User: The target is SoxY, the thiosulfate oxidation carrier protein from Methylocaldum, possibly only one domain of it. The binder is a 72-residue minibinder.
Target sequence: MAQSRRMFVRMLAMLPALVALWAPKFGKAVPRSRQRTEDSFGALLAETLAGASWIETDRIVLDVPDLAENGAIVPISVESRLPNTSRLLIFVEKNPKPLAARIHFPPGTDGFVSLRLKMNETSPILVIAESEGQFFGTQRIVRVMIGGCG
Starting binder sequence: DDSDPNVWVVKPDGLTFRVELADELLKYPQGVHYTPDGKKRTLILFRDEDGEKRYSVKDEDGNYLKESVPVN
What does the binding site look like?

Expert: SoxY carries sulfur intermediates during bacterial thiosulfate oxidation. The site is mostly two target strands, residues 100–105 and 112–117, plus nearby loops. It mixes greasy side chains (Ile103, Phe105, Phe112, Val113, Leu115) with positive ones (Lys97, Arg102, Arg116, Lys118), and Asp110 adds a negative charge. In the starting design, the first baseline, binder strand 2 runs along target residues 100–106, and strand 3 lies near 110–113. Structures and outcomes alike are computed, not measured: each mutation's effect is read from how a structure prediction model scores the interface.

User: Take V19W/E20D, both in binder strand 2. What happens?

Expert: In the baseline, Val19 sits against the target's Ile103, while Glu20 pairs with Arg102 through the backbone and a salt bridge. The mutant is predicted to strongly destabilize the complex, so the baseline stays. The model offers no placement it trusts, which leaves no new contacts to read. Asp keeps the charge but is shorter, so it may reach Arg102 less well; Trp's share of the loss is unknown.

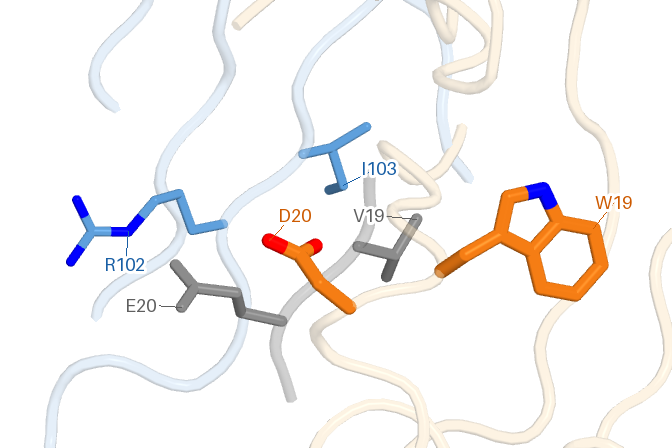
Close-up of V19W and E20D beside the target's Arg102 and Ile103, laid onto the earlier design's pose, with old side chains gray, new ones orange and target residues blue. Each close-up shows one of several predicted models, with close polar atoms joined by dashes; some don't hold up in repeat predictions, and the text doesn't count them.

User: And E20R/A22R/Q30E?

Expert: Glu20 holds its salt bridge to Arg102. Ala22, in the loop after strand 2, pairs with Ala100 through the backbone, and Gln30 in strand 3 only grazes Val113 and Ser114. Computed binding goes sharply down, and the baseline is kept. Again there is no reliable pose. Arg20 would probably repel Arg102, though the three mutations can't be separated.

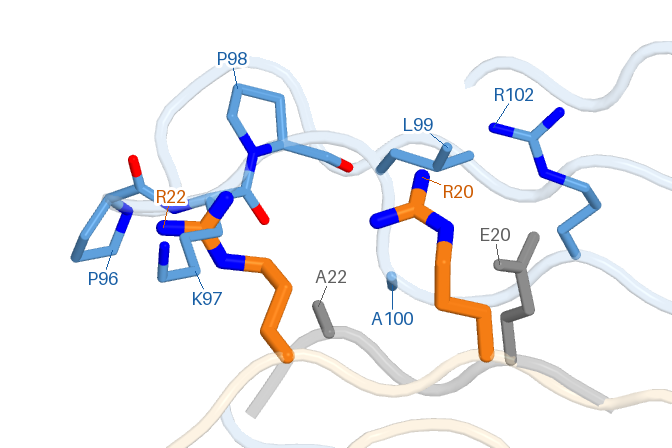
Close-up of E20R and A22R near target residues 96–100 and Arg102, laid onto the earlier design's pose.

User: What about K27E/Y28H, at the end of helix 1 and in the loop after it?

Expert: Lys27 rests on the target's Ile73, and Tyr28 has no steady contact. Computed binding is essentially unchanged, so the baseline stays. Glu27 now just brushes Arg116, and His28 brushes Ser114. Little contact was at stake here, which may be why little changes.

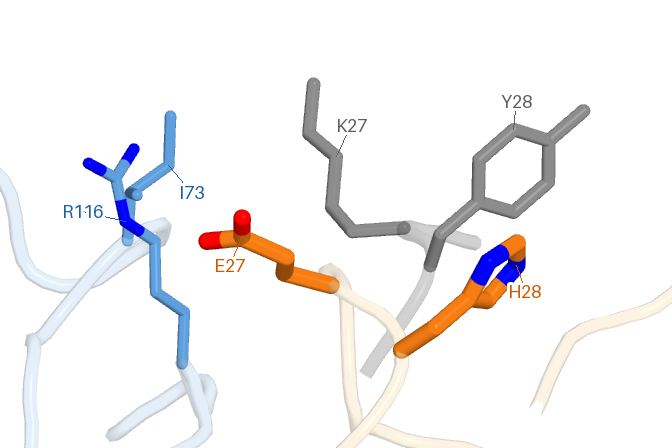
Close-up of K27E and Y28H with the target's Ile73 and Arg116.

User: Then E20I/A22R/Y34W?

Expert: Glu20 and Ala22 have the Arg102 and Ala100 contacts already described, and Tyr34 in strand 3 touches Asp110. This mutant is predicted to destabilize the complex strongly; the baseline holds. No dependable pose comes out. Ile20 has no charge to offer Arg102, a likely part of the loss, but the partners may contribute too.

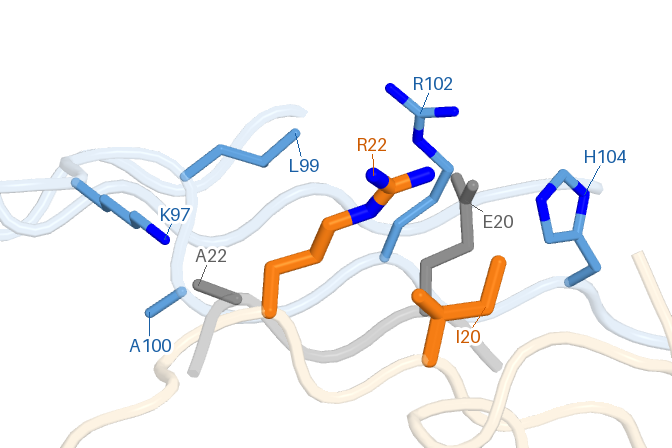
Close-up of E20I and A22R with the target's Lys97, Leu99, Ala100, Arg102 and His104.

User: How does F17E/E20T fare?

Expert: Phe17, in strand 2, lies against the target's Phe105 and Pro106, and Glu20 bridges to Arg102. Computed binding falls steeply, and the baseline remains. The model can't place this binder with confidence either. A charged Glu17 probably suits that greasy patch badly, but E20T also removes the salt bridge, so the blame can't be divided.

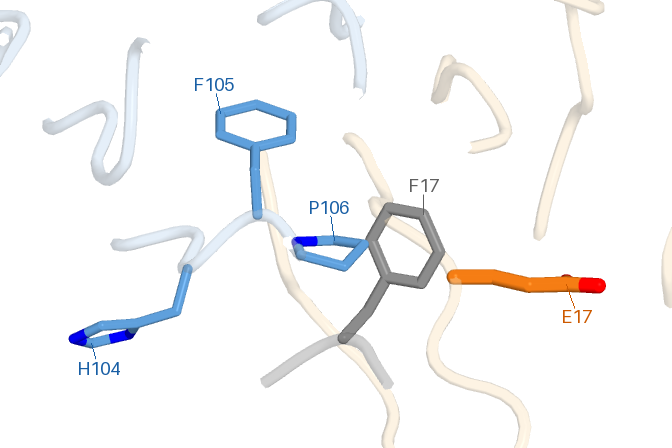
Close-up of F17E with the target's His104, Phe105 and Pro106, laid onto the earlier design's pose.

User: Next, P12V/A22S/K53R.

Expert: Pro12 (strand 1) and Lys53 (strand 5) have no steady target contact, while Ala22 pairs with Ala100 through the backbone. The mutant is predicted to stabilize the complex by a large margin and becomes the new baseline. Ser22 keeps Ala22's contacts and adds a side-chain hydrogen bond to Ala100's backbone. Nearby, Glu24 now meets Lys118 and Tyr28 settles on Ile73 and Arg116, though Val32 leaves Phe112. Val12 and Arg53 still touch nothing steadily. Serine's hydroxyl is a plausible source of the gain, but no variant isolates it.

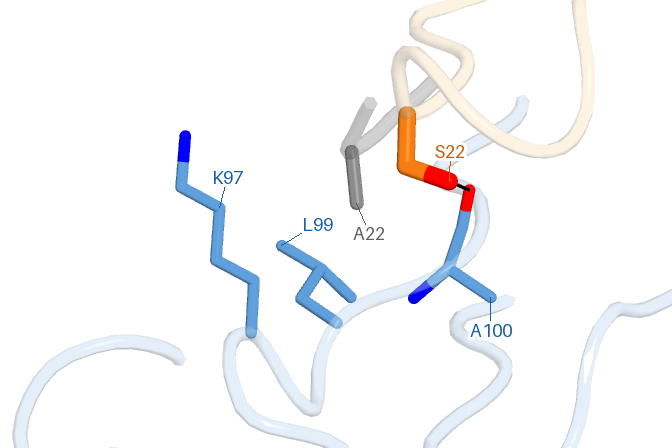
Close-up of A22S with the target's Lys97, Leu99 and Ala100.

User: From that baseline, E24V/Y28F/Q30N?

Expert: Glu24 in helix 1 contacts Lys118, Tyr28 contacts Ile73 and Arg116, and Gln30 lies along Leu115 and Arg116, its side chain hydrogen-bonded to Arg116's backbone. Computed binding goes far down; the baseline stays. Val24 and Phe28 make only slight contacts, with Lys118 and Ser114. Asn30 pairs with Ser114's backbone instead, and Ser22 loses its side-chain bond to Ala100. Val24 can't answer Lys118's charge, which may be part of the cost.

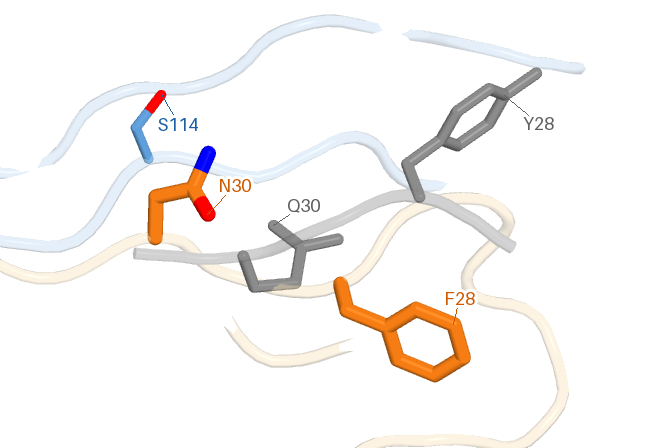
Close-up of Y28F and Q30N with the target's Ser114, the old binder laid onto the new pose.

User: And Y28D/H33I/F46Y?

Expert: Tyr28 is on Ile73 and Arg116. His33, in strand 3, pairs with Phe112 through the backbone, touches Phe112, Val113 and Ser114, and hydrogen-bonds to Ser114. Phe46 in strand 4 has no steady contact. The prediction is a strongly destabilized complex, so the baseline is retained. The pose shifts: Ile33 ends up against Phe105, while Asp28 and Tyr46 have no steady contact. Ile lacks a polar group for Ser114, a probable but unisolated factor.

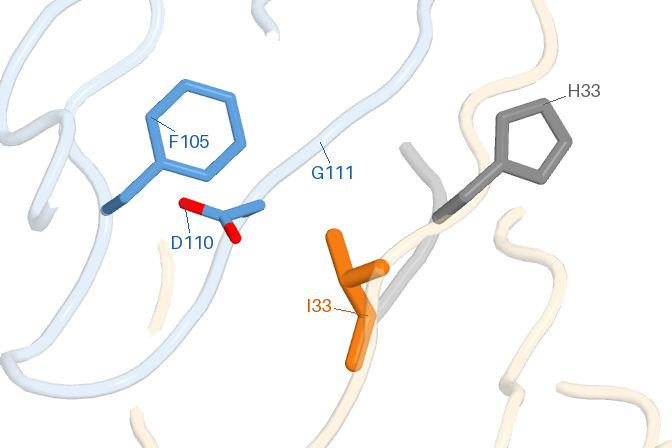
Close-up of H33I with the target's Phe105, Asp110 and Gly111, the old binder laid onto the new pose.

User: What does T16H/G31L/H33D do?

Expert: Thr16 lightly touches His104 and Pro106, Gly31 pairs with Ser114 through the backbone, and His33 has the contacts just described. Computed binding drops heavily, leaving the baseline in place. His16 behaves like Thr16. Leu31 loses the backbone pairing and only skims residues 113–116, and Asp33 keeps only Phe112. Leucine's bulk may disturb the strand pairing, but H33D could matter as much.

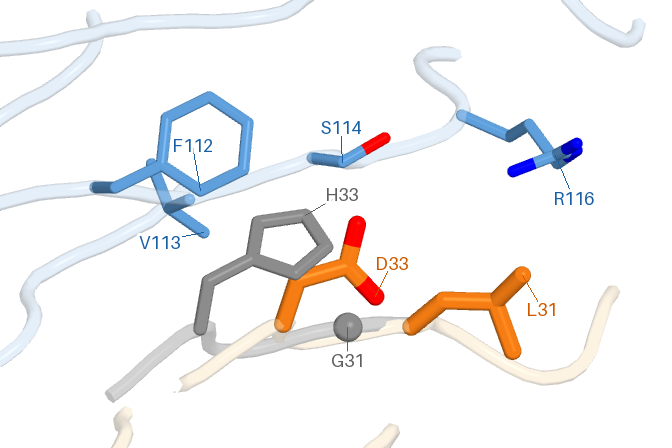
Close-up of G31L and H33D with the target's Phe112, Val113, Ser114 and Arg116.

User: L15Y/Y28V?

Expert: Leu15, at the start of strand 2, rests on Pro106 and Thr109; Tyr28 covers Ile73 and Arg116. Computed binding stays about level, and the baseline doesn't change. Tyr15 keeps both of Leu15's contacts, and Val28 keeps Arg116 but not Ile73. A large, partly greasy side chain seems to serve at 15 as well as Leu does.

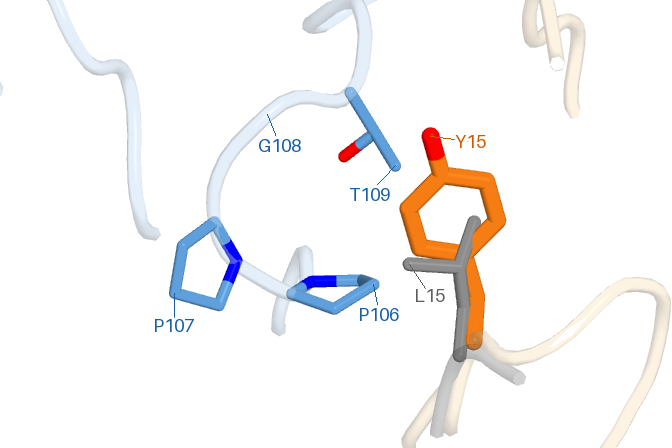
Close-up of L15Y with target residues 106–109.

User: Now V19P/D23K/Y28F.

Expert: Val19 sits on Ile103, Asp23 at the start of helix 1 lightly touches Lys97, and Tyr28 meets Ile73 and Arg116. The mutant is predicted to destabilize the complex strongly, and the baseline carries on. No trustworthy pose is returned. Lys23 would bring like charge towards Lys97, one possible cause that V19P leaves untested.

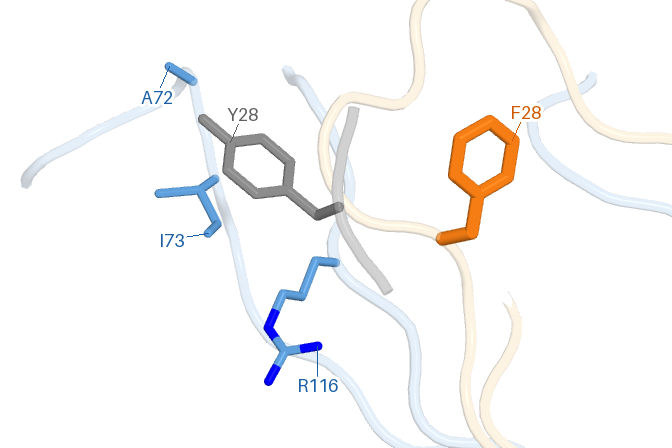
Close-up of Y28F with the target's Ala72, Ile73 and Arg116, laid onto the earlier design's pose.

User: F17L/S22D/H33I?

Expert: Phe17 is on Phe105 and Pro106, Ser22 holds Ala100 by backbone and side chain, and His33 spans Phe112 to Ser114. Computed binding plunges, so the baseline stands. Leu17 keeps both contacts. Asp22 keeps only the backbone pairing, Ile33 just grazes Phe105, and the pose shifts, pulling Glu24 off Lys118. Losing His33's polar contact is again a likely factor, not a proven one.

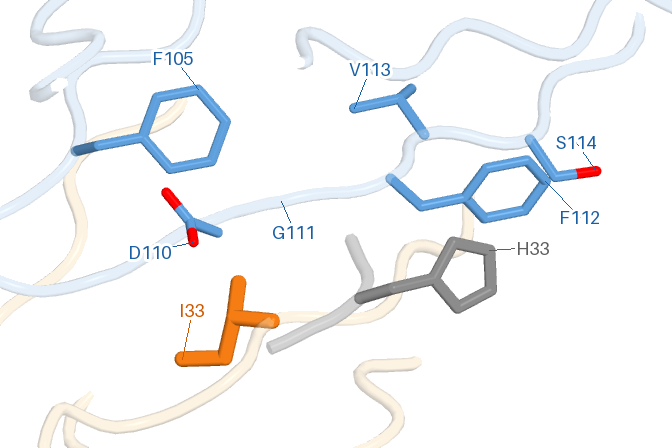
Close-up of H33I with the target's Phe105 and residues 110–114.

User: And D23E/Y28F/T35S?

Expert: Asp23 barely reaches Lys97, Tyr28 contacts Ile73 and Arg116, and Thr35 in strand 3 hydrogen-bonds to Asp110 through both backbone and side chain. There is no real change in computed binding; the baseline stays. Phe28 keeps Tyr28's contacts and Ser35 keeps both hydrogen bonds, while Glu23 loses its slight contact. Ser and Thr share a hydroxyl, which probably explains the easy swap.

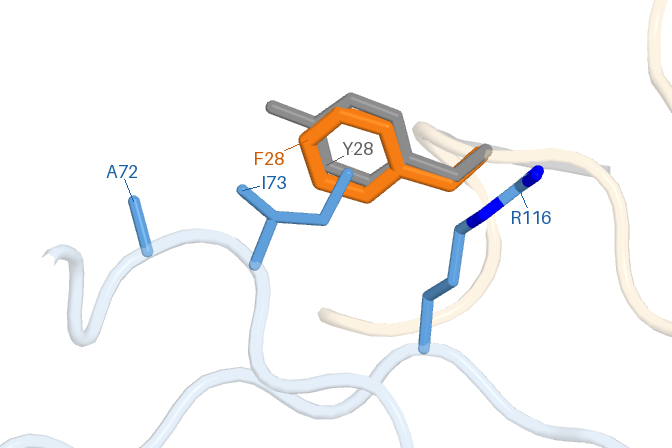
Close-up of Y28F with the target's Ala72, Ile73 and Arg116.

User: What about R18E/H33V?

Expert: Arg18, in strand 2, pairs with His104 through the backbone and lies against it; His33 grips Phe112 to Ser114. The complex is predicted to be greatly destabilized, and the baseline is unchanged. Glu18 keeps the backbone pairing only, and Val33 merely grazes Phe112. Gln30 and Ser22 also lose their side-chain hydrogen bonds. Val, like Ile, has no polar group for Ser114, though R18E may share the blame.

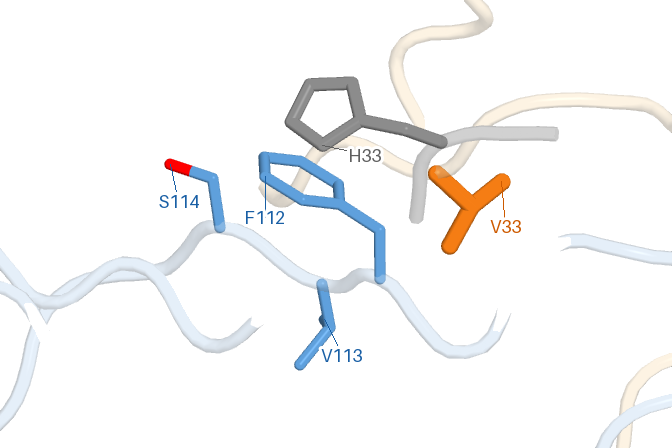
Close-up of H33V with the target's Phe112, Val113 and Ser114.

User: Y28R/H33M/Y34N?

Expert: Tyr28 touches Ile73 and Arg116, His33 has its usual set, and Tyr34 makes slight contact with Asp110. Computed binding goes down by a large amount, so the baseline remains. Arg28 keeps Ile73 but leaves Arg116, Met33 only skims Phe112 and Val113, and Asn34 skims Phe112. Like charges probably part Arg28 from Arg116; how much each mutation costs is unclear.

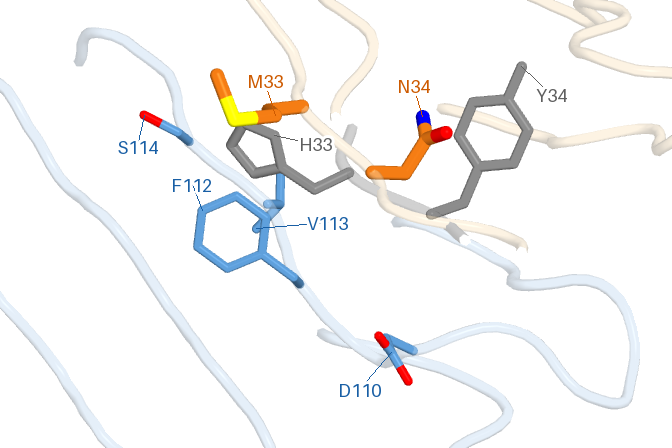
Close-up of H33M and Y34N with the target's Asp110, Phe112, Val113 and Ser114.

User: Y28H/P36V?

Expert: Tyr28 is on Ile73 and Arg116, and Pro36, at the end of strand 3, has no steady target contact. The mutant is predicted to stabilize the complex, a clear gain, and becomes the baseline. His28 keeps both contacts, and Val36 still has none. The contacts don't explain the improvement, and neither mutation can be credited alone.

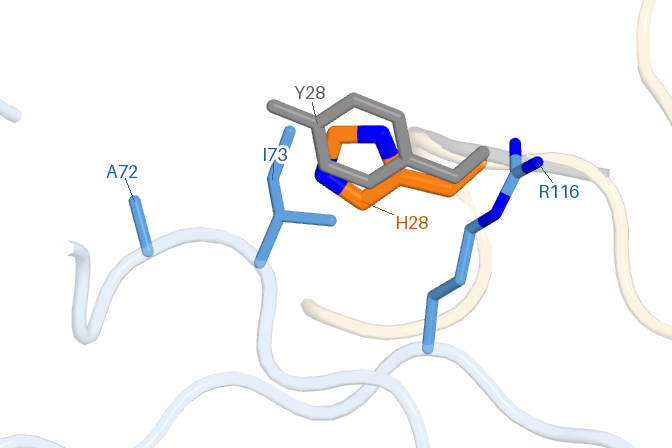
Close-up of Y28H with the target's Ala72, Ile73 and Arg116.

User: And V19D/S22P on top of that?

Expert: Val19 sits on Ile103, and Ser22 holds Ala100 by backbone and side chain. Computed binding goes clearly down, and the baseline stays. The pose shifts: Asp19 grazes Ala100, Ala101 and Leu115, Pro22 moves to Lys118, and Phe17 loses Phe105 and Pro106. Asp4 gains a salt bridge with Lys97, evidently not enough to compensate. Proline has no hydroxyl to replace serine's, a likely part of the loss.

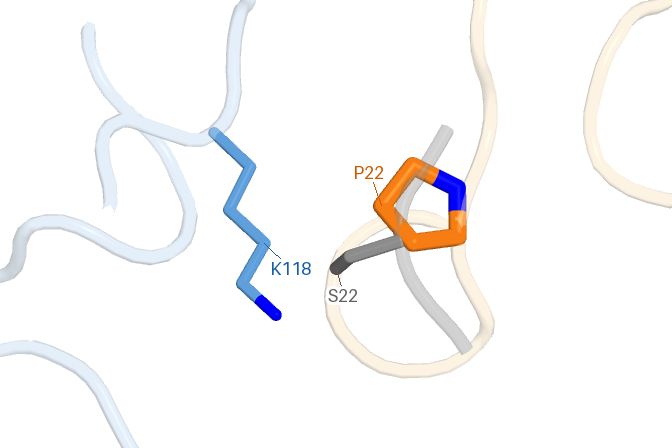
Close-up of S22P with the target's Lys118, the old binder laid onto the new pose.

User: Which design ends up best overall?

Expert: The last baseline, which is the start plus P12V/A22S/Y28H/P36V/K53R. It is predicted to bind far better than the start.
Final binder sequence: DDSDPNVWVVKVDGLTFRVELSDELLKHPQGVHYTVDGKKRTLILFRDEDGERRYSVKDEDGNYLKESVPVN

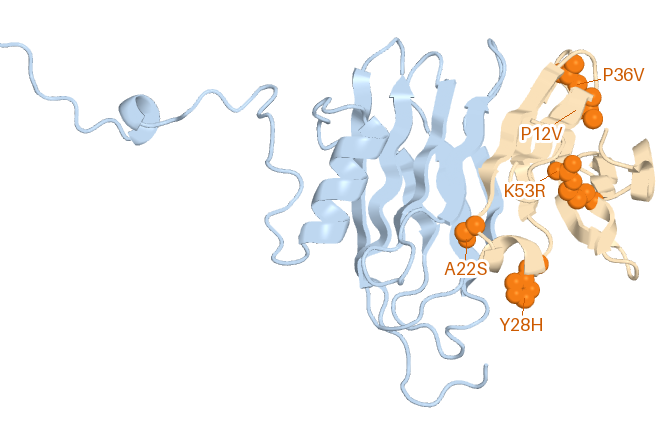
The whole final complex, target pale blue and binder pale orange, with the side chains that differ from the start as orange spheres.

User: So what does this target want from a binder?

Expert: The predictions favor two strands carrying the interface. In strand 2, they favor greasy side chains at 15 and 17, facing Phe105, Pro106 and Thr109; Tyr also serves at 15. Position 19 favors Val against Ile103, since Trp, Pro and Asp all appear in losing mutants. Position 20 favors Glu for Arg102: Asp, Arg, Ile and Thr all coincide with large losses.

In the loop, 22 favors a small side chain with a hydroxyl, as Arg, Asp and Pro all come with losses. Glu24 suits Lys118's charge. Position 28 is forgiving: His, Phe and Val each appear without loss, while Asp and Arg appear only in losing mutants.

In strand 3, His33 looks most worth keeping, because Ile, Val, Met and Asp all accompany heavy losses. Gln30 and Gly31 also look worth keeping, on thinner evidence, and 35 wants a hydroxyl for Asp110, from Thr or Ser.

What to avoid is positive charge facing Arg102, Lys97 or Arg116, and charge against the greasy patches. Most of these mutations were made in combination, so each lesson is a lean, not a proof, and whether any of these designs really binds is unknown.